Tuning a nanobody against a YgiT-type zinc finger protein

The surface in question is a set of strands, with neighbouring loops and a stretch of helix, on a bacterial YgiT-type zinc finger protein. The binder is a 125-residue nanobody. Every structure and outcome here is computed, and none comes from an experiment.

The target: MEERRETRKRWVQRGQYAVEVQVEVVYPKDCPAEACLEPATVRWLDEVARRAEAGDLEYLRSAGRVFQAVVG

The starting nanobody: QVQLVESGGGLVQTGGSLRLSCAASGRTSSINLMGWFRQAPGKEREFVSSIDLGSGFTFYANSVKGRFTISRDNAKNTVYLQMNSLKAEDTAVYYCAADGPGPGLYDGGNFFAYWGQGTQVTVSS

Predicted starting complex, target first:
Amino acid sequence: MEERRETRKRWVQRGQYAVEVQVEVVYPKDCPAEACLEPATVRWLDEVARRAEAGDLEYLRSAGRVFQAVVG
Amino acid sequence: QVQLVESGGGLVQTGGSLRLSCAASGRTSSINLMGWFRQAPGKEREFVSSIDLGSGFTFYANSVKGRFTISRDNAKNTVYLQMNSLKAEDTAVYYCAADGPGPGLYDGGNFFAYWGQGTQVTVSS
Repeated sequence: MEERRETRKRWVQRGQYAVEVQVEVVYPKDCPAEACLEPATVRWLDEVARRAEAGDLEYLRSAGRVFQAVVG
Repeated sequence: QVQLVESGGGLVQTGGSLRLSCAASGRTSSINLMGWFRQAPGKEREFVSSIDLGSGFTFYANSVKGRFTISRDNAKNTVYLQMNSLKAEDTAVYYCAADGPGPGLYDGGNFFAYWGQGTQVTVSS
């Protein structure tokens, strides 16, 4: 059986920023109930997280939809 | 490993208010983020609000700012969504979500990994 792939929305939140991004998830043939992220996607999500902590809005807006925390 | 149960949905008139609750159970000690999403018929699920349980920072979609408030109780396993000034466009199934370990080899960020079954909110004129 071929791998099943889906695009899903994921939420990366660090410090005062949250970014809604789209990622491809893979369901392996051996364990089709378990969704997995490929290593490149994990590295990209890690970069998004680092940029969010650094407050790099230009990068974050290129990665996805950006939300800023309401201080309260 | 984590179960989320929403409650508080229902039918309400435009301008009315509802309060949603989400109780987390299971291995809840690792939860850092909880939030709410909604999905209207024929549309993609969209972010509504979230709270960082450590810092207390809250986040809102622009469409709900000023009308919805997310909060938590002292036990930090339950969050609430107070929805005021409800509009017809707020009609949707509302889902509670919590972060957890990401799928795959390495998780470099927080993901909403656990999802409730959803509670229907219907706003009629």

Numbering runs sequentially along each chain, without an antibody scheme. Each variant carries substitutions in the nanobody and is compared with the current lead, initially the starting design, which has no reliable modelled pose.

Does Thr58→Val/Gly109→Gln hold the target as well as before? These positions, in the binding loops CDR2 and CDR3, have no dependable contacts to begin with. Yes, predicted binding is about the same. The pose remains uncertain, and the starting design stays.

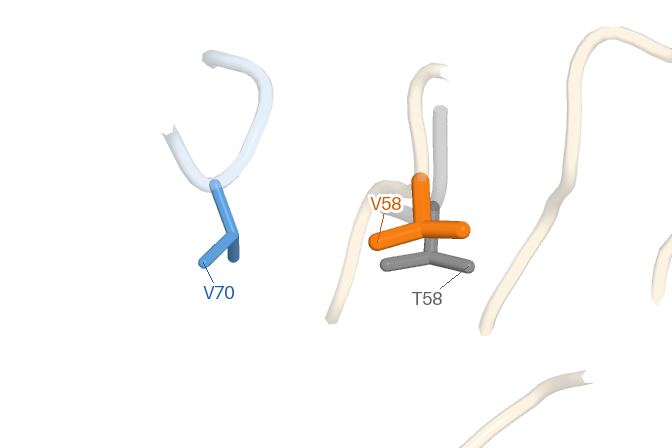
Thr58→Val near target Val70, with the old side chain gray, the new one orange and the target blue. Each close-up shows one of several predicted models, with close polar atoms joined by dashes; the text goes by what most predictions agree on, which may be fewer bonds.

Is Phe57→Leu/Gly108→Arg, in the same two loops, worth making for tighter binding? Probably not, as predicted binding looks unchanged. Neither the smaller hydrophobic group nor the added charge comes with a settled pose.

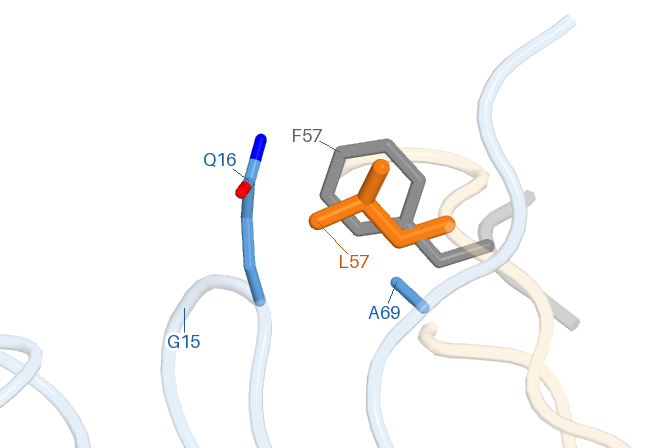
Phe57→Leu near target Gly15, Gln16 and Ala69.

Could Phe59→Tyr/Gly104→Gln/Gly108→Ser, again in CDR2 and CDR3, boost affinity? No, it is predicted to reduce it. Replacing two glycines may restrict CDR3, but there are no trustworthy contacts to test that idea.

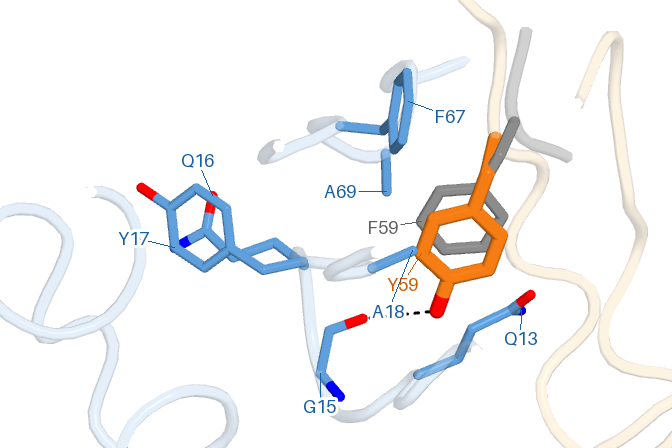
Phe59→Tyr near target Gln13, Tyr17, Ala18 and Phe67.

Does Ser50→Glu in CDR2 with Pro103→Glu/Leu105→Thr in CDR3 enhance binding? No, computed binding falls. The variant adds two negative charges, but with the pose still unresolved the cause is unclear.

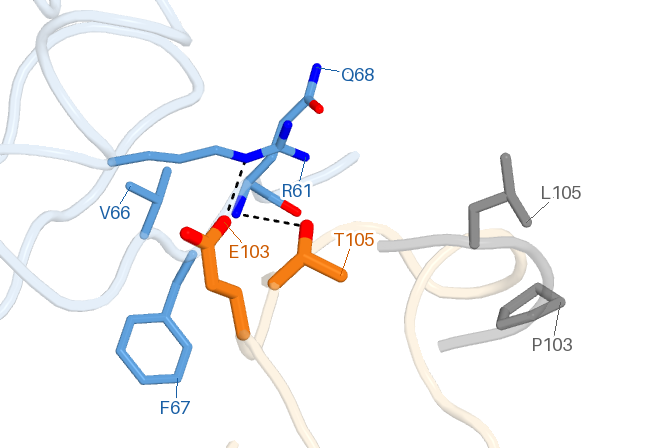
Pro103→Glu/Leu105→Thr near target Arg61, Val66, Phe67 and Gln68, with the old binder laid onto the new pose.

How well does Leu33→Glu/Asn110→Phe hold on? Neither original residue, in CDR1 and CDR3 respectively, has an established partner. The variant is predicted to hold far better, and it becomes the current lead. A clear pose emerges, with Phe110 lying against target Trp11 and hydrogen-bonding to it backbone to backbone, while Glu33 only grazes target Gln13. The aromatic pairing is a plausible anchor, though the two substitutions are not tested apart.

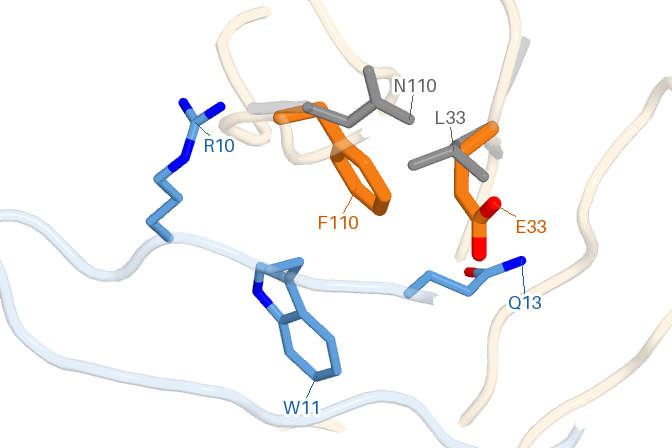
Asn110→Phe/Leu33→Glu near target Arg10, Trp11 and Gln13, with the old binder laid onto the new pose.

Is Phe59→Asn/Ala113→Leu worth synthesizing? Phe59 rests on target Gln13, Tyr17, Ala18 and Phe67 through Ala69, while Ala113, in CDR3, just brushes target Arg8. No, it is expected to bind far worse. The pose becomes unreliable, probably because a small amide cannot cover the broad patch under the ring, although the bulkier Leu113 may contribute.

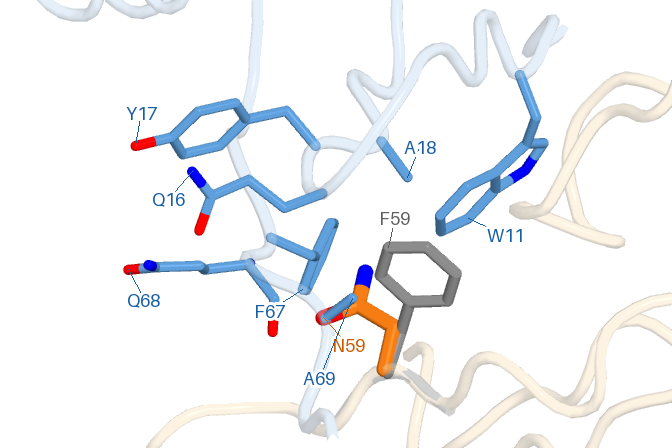
Phe59→Asn laid onto the earlier pose, near target Tyr17, Ala18 and Phe67.

Could Gly108→Lys/Phe111→Leu raise affinity? Gly108 skims target Trp11, Gln13 and Arg14, and Phe111 sits against target Arg8, Lys9, Arg10, Val23 and Val25. No, predicted binding drops sharply, and no clear pose survives. Leucine may underfill the ring's site, and lysine brings positive charge to an already basic strand.

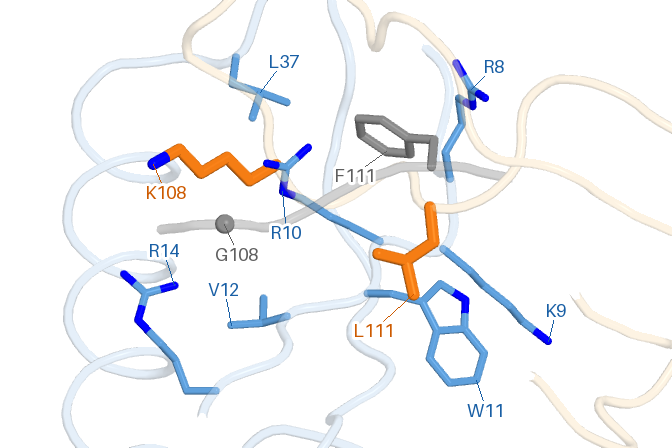
Phe111→Leu/Gly108→Lys laid onto the earlier pose, near target Arg8, Lys9, Arg10 and Arg14.

Does Tyr106→Arg/Phe110→Leu/Phe111→Leu improve binding? Tyr106, in CDR3, has no lasting target contact, while the two phenylalanines cover the target strand from Arg8 to Trp11. No, the modelled binding is much weaker and the pose uncertain. Leucine keeps the hydrophobicity, so flat ring surface may be what is missing.

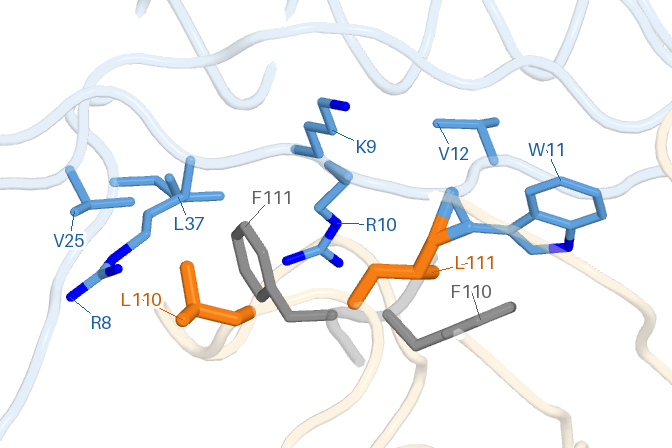
Phe111→Leu/Phe110→Leu near target Arg8 through Val12, Val25 and Leu37.

Does Leu105→Phe/Gly108→Ile/Phe112→Met keep its grip? Leu105 and Gly108 touch the target only lightly, at Arg10 and around Gln13, and Phe112 leans on target Trp11. No, its predicted hold is far poorer, with no dependable pose. Crowding within CDR3 and the loss of a ring beside the tryptophan are both possible causes.

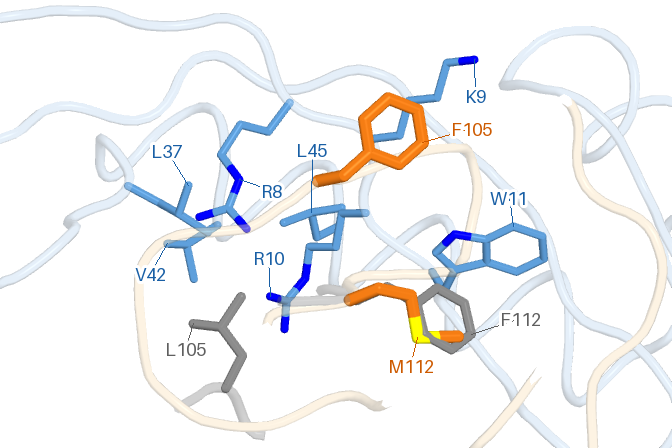
Leu105→Phe/Phe112→Met laid onto the earlier pose, near target Arg10, Trp11, Val42 and Leu45.

Would Tyr106→Trp/Phe111→His be worth making? It changes one ring with no steady partner and another that lies on target Arg8 through Arg10, Val23 and Val25. No, it is predicted to bind far worse, and the pose is lost. Histidine is aromatic, but perhaps too small and polar for a site lined with valines.

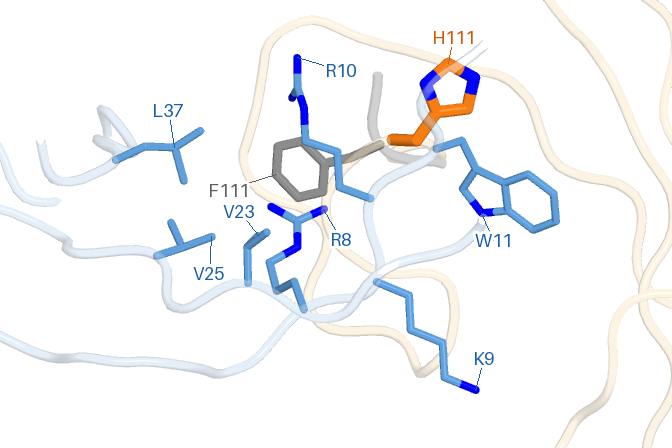
Phe111→His laid onto the earlier pose, near target Arg8, Arg10, Val23 and Val25.

Could Tyr106→Gln/Phe110→Leu/Phe111→Lys strengthen binding? The tyrosine is again uninvolved, and the phenylalanines are those on target Arg8 through Trp11. No, computed binding falls steeply and the pose cannot be trusted. Besides the loss of both rings, a lysine facing the target's basic residues is a likely liability.

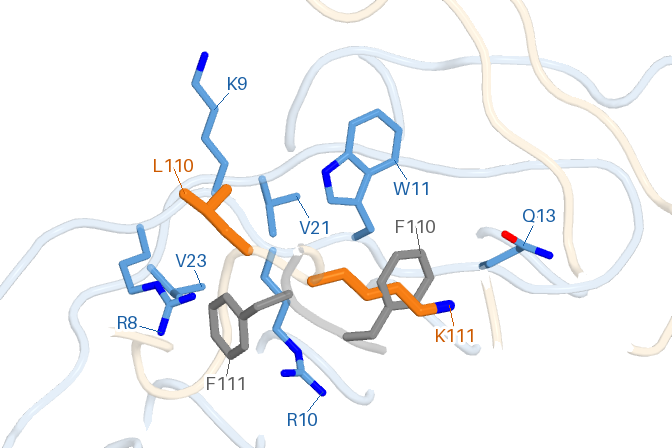
Phe111→Lys/Phe110→Leu near target Arg8, Lys9, Arg10 and Trp11.

Does Thr58→Ser/Tyr106→Asp enhance binding? Thr58 hydrogen-bonds to the backbone of target Val70 through both its backbone and its side chain, and Tyr106 has no regular partner. Yes, predicted binding improves, making this the current lead. Serine retains the hydroxyl and the same bonding, and the backbone of Asp106 now bonds to target Arg14, although binder Asp52 loses its bond to target Gln13. A negative charge may suit this arginine-rich surface, but neither substitution can be credited alone.

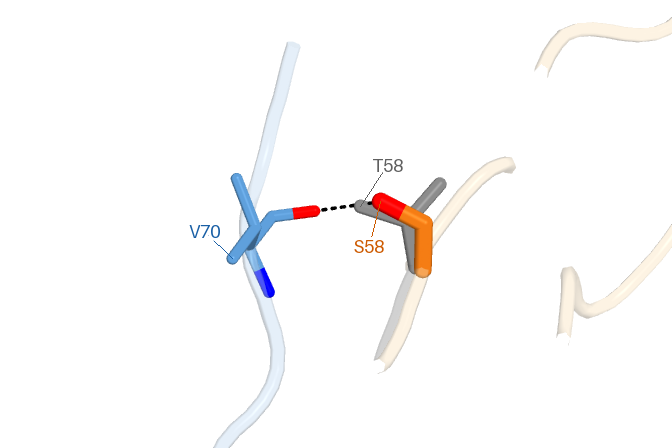
Thr58→Ser beside target Val70.

Does Asp52→Asn/Phe110→Met hold on as well? Asp52, in CDR2, now only grazes target Gln13, while Phe110 lies against target Trp11 and Gln13. No, it is predicted to hold less well. Asn52 stays marginal, and Met110 keeps its packing and backbone bond with Trp11 but loses Gln13. Binder Asp107 gains a contact with target Val12, yet the flexible methionine seems an incomplete replacement for a ring.

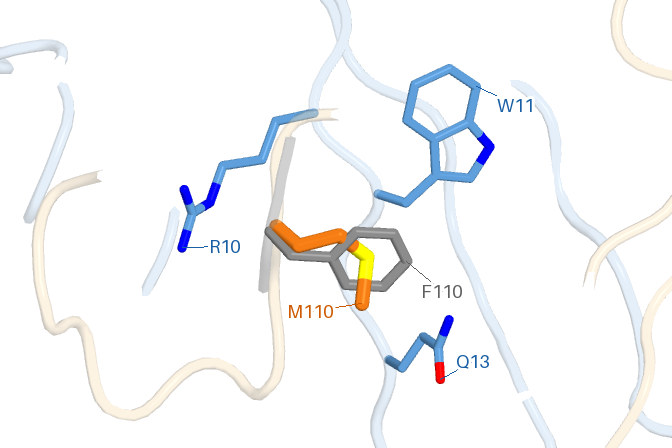
Phe110→Met near target Arg10, Trp11 and Gln13.

Is Asp107→Gly/Gly108→Ala/Phe111→Trp worth synthesizing? Asp107 forms a salt bridge with target Arg10 and touches target Leu45, Gly108 pairs backbones with target Gln13, and Phe111 occupies its site by target Val23 and Val25. Yes, it is predicted to bind far better and becomes the current lead.

Trp111 keeps the old ring's contacts and also reaches target Leu37. The backbones of Gly107 and Ala108 bond to target Arg10, and Ala108 also bonds to target Asp46 and nestles against it and Leu45. In CDR2, Asp52 regains its bond to target Gln13, and Phe57 and Phe59 pick up target Gly15 and Gln16 respectively. Binder Leu105 leaves target Val42. A fuller site and a rearranged loop may together outweigh the lost salt bridge.

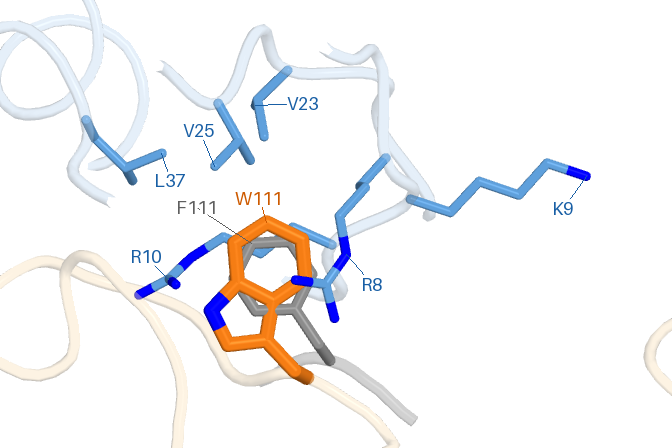
Phe111→Trp among target Arg8, Lys9, Arg10, Val23, Val25 and Leu37.

Could Pro103→Leu/Phe110→Ser boost affinity? Pro103 bonds through its backbone to target Arg10 and fits against target Val25, Ala35, Cys36 and Leu37, while Phe110 covers target Trp11. No, predicted binding is greatly reduced, with no reliable pose. The proline may help shape the loop, and serine offers little surface to a tryptophan.

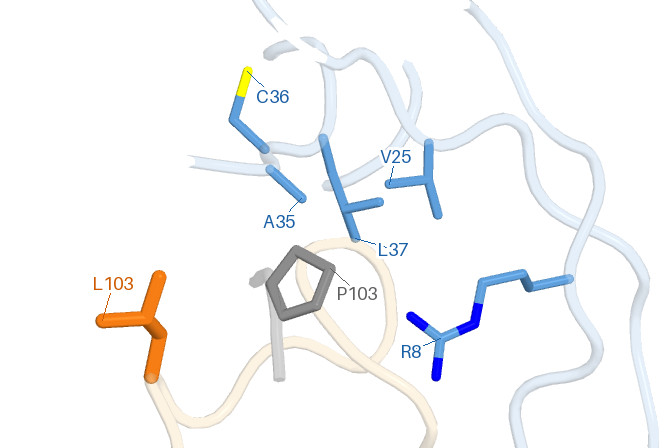
Pro103→Leu laid onto the earlier pose, near target Val25, Ala35, Cys36 and Leu37.

Does Gly107→Val/Gly109→Thr/Phe110→Asp improve binding? Both glycines offer their backbones to target Arg10, and Phe110 rests on target Trp11. No, modelled binding weakens and the pose shifts. Both Arg10 bonds persist, but Val107 moves onto target Val25 and Ala35 through Leu37, while binder Pro103 loses target Arg10, Val25 and Ala35. Asp110 leaves Trp11 to bond with the backbone of target Lys9. New bonds from binder Glu33 to target Trp11 and binder Ala108 to target Arg8 apparently fail to compensate.

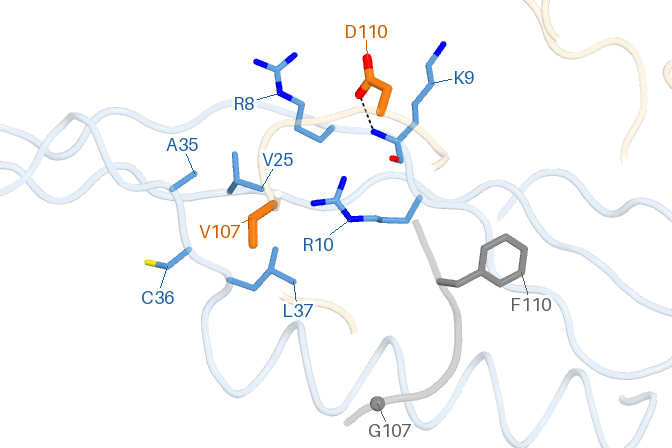
Gly107→Val/Phe110→Asp near target Lys9, Arg10, Val25 and Leu37, with the old binder laid onto the new pose.

Does Asp52→Gln/Phe112→Trp hold the target as firmly? Asp52 hydrogen-bonds to target Gln13, and Phe112 touches target Trp11. No, its predicted hold is weaker. Both new residues keep those contacts, and binder Glu33 adds a bond to Gln13. However, binder Phe57, Phe59 and Pro103 lose target Gly15, Gln16 and Leu37 respectively, suggesting that the larger side chains nudge the interface out of its fit.

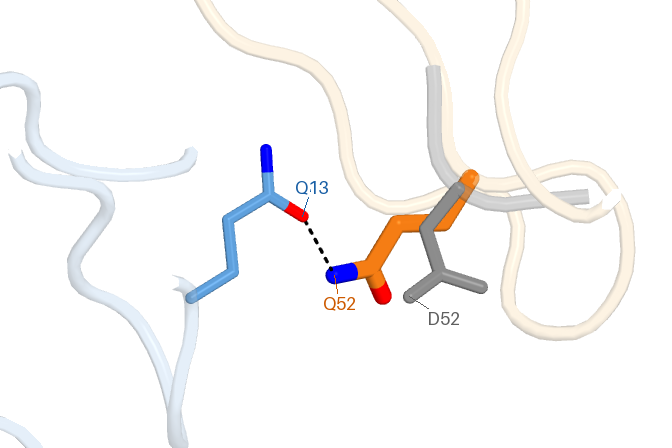
Asp52→Gln beside target Gln13.

The best design overall is the Asp107→Gly/Gly108→Ala/Phe111→Trp variant, which also carries Leu33→Glu/Asn110→Phe and Thr58→Ser/Tyr106→Asp. It has a confidently modelled interface and is predicted to bind far better than the start.

Its sequence: QVQLVESGGGLVQTGGSLRLSCAASGRTSSINEMGWFRQAPGKEREFVSSIDLGSGFSFYANSVKGRFTISRDNAKNTVYLQMNSLKAEDTAVYYCAADGPGPGLDGAGFWFAYWGQGTQVTVSS

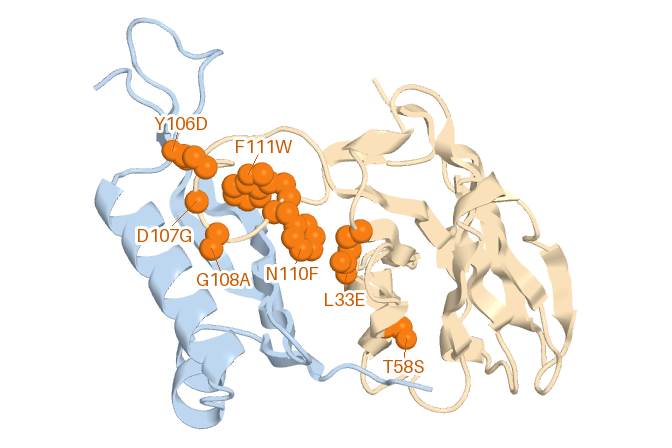
The final complex, with the target pale blue, the binder pale orange and side chains that differ from the start as orange spheres.

What does this target want? The predictions favor aromatic side chains along its Arg8 to Trp11 strand: phenylalanines at binder positions 110 and 112 against target Trp11, and a large ring, ideally tryptophan, at 111 reaching target Val23, Val25 and Leu37. They also favor a compact CDR3, in which Pro103, Gly104, Gly107, Ala108 and Gly109 present their backbones to target Arg10.

The rest of the modelled interface rests on binder Phe57 and Phe59 covering the target around Gly15 to Ala18 and Phe67 to Val71, a small hydroxyl side chain at 58 bonding to target Val70, and Asp52 meeting target Gln13. Framework residue Phe47 adds packing on target Trp11 and Phe67, as Tyr60 does on target Val70.

Since the substitutions come in groups, the cautions are inferences. The predictions favor avoiding non-aromatic residues at binder positions 59, 110 and 112, smaller or charged ones at 111, and extra bulk at 52, 103, 107 to 109 and 112.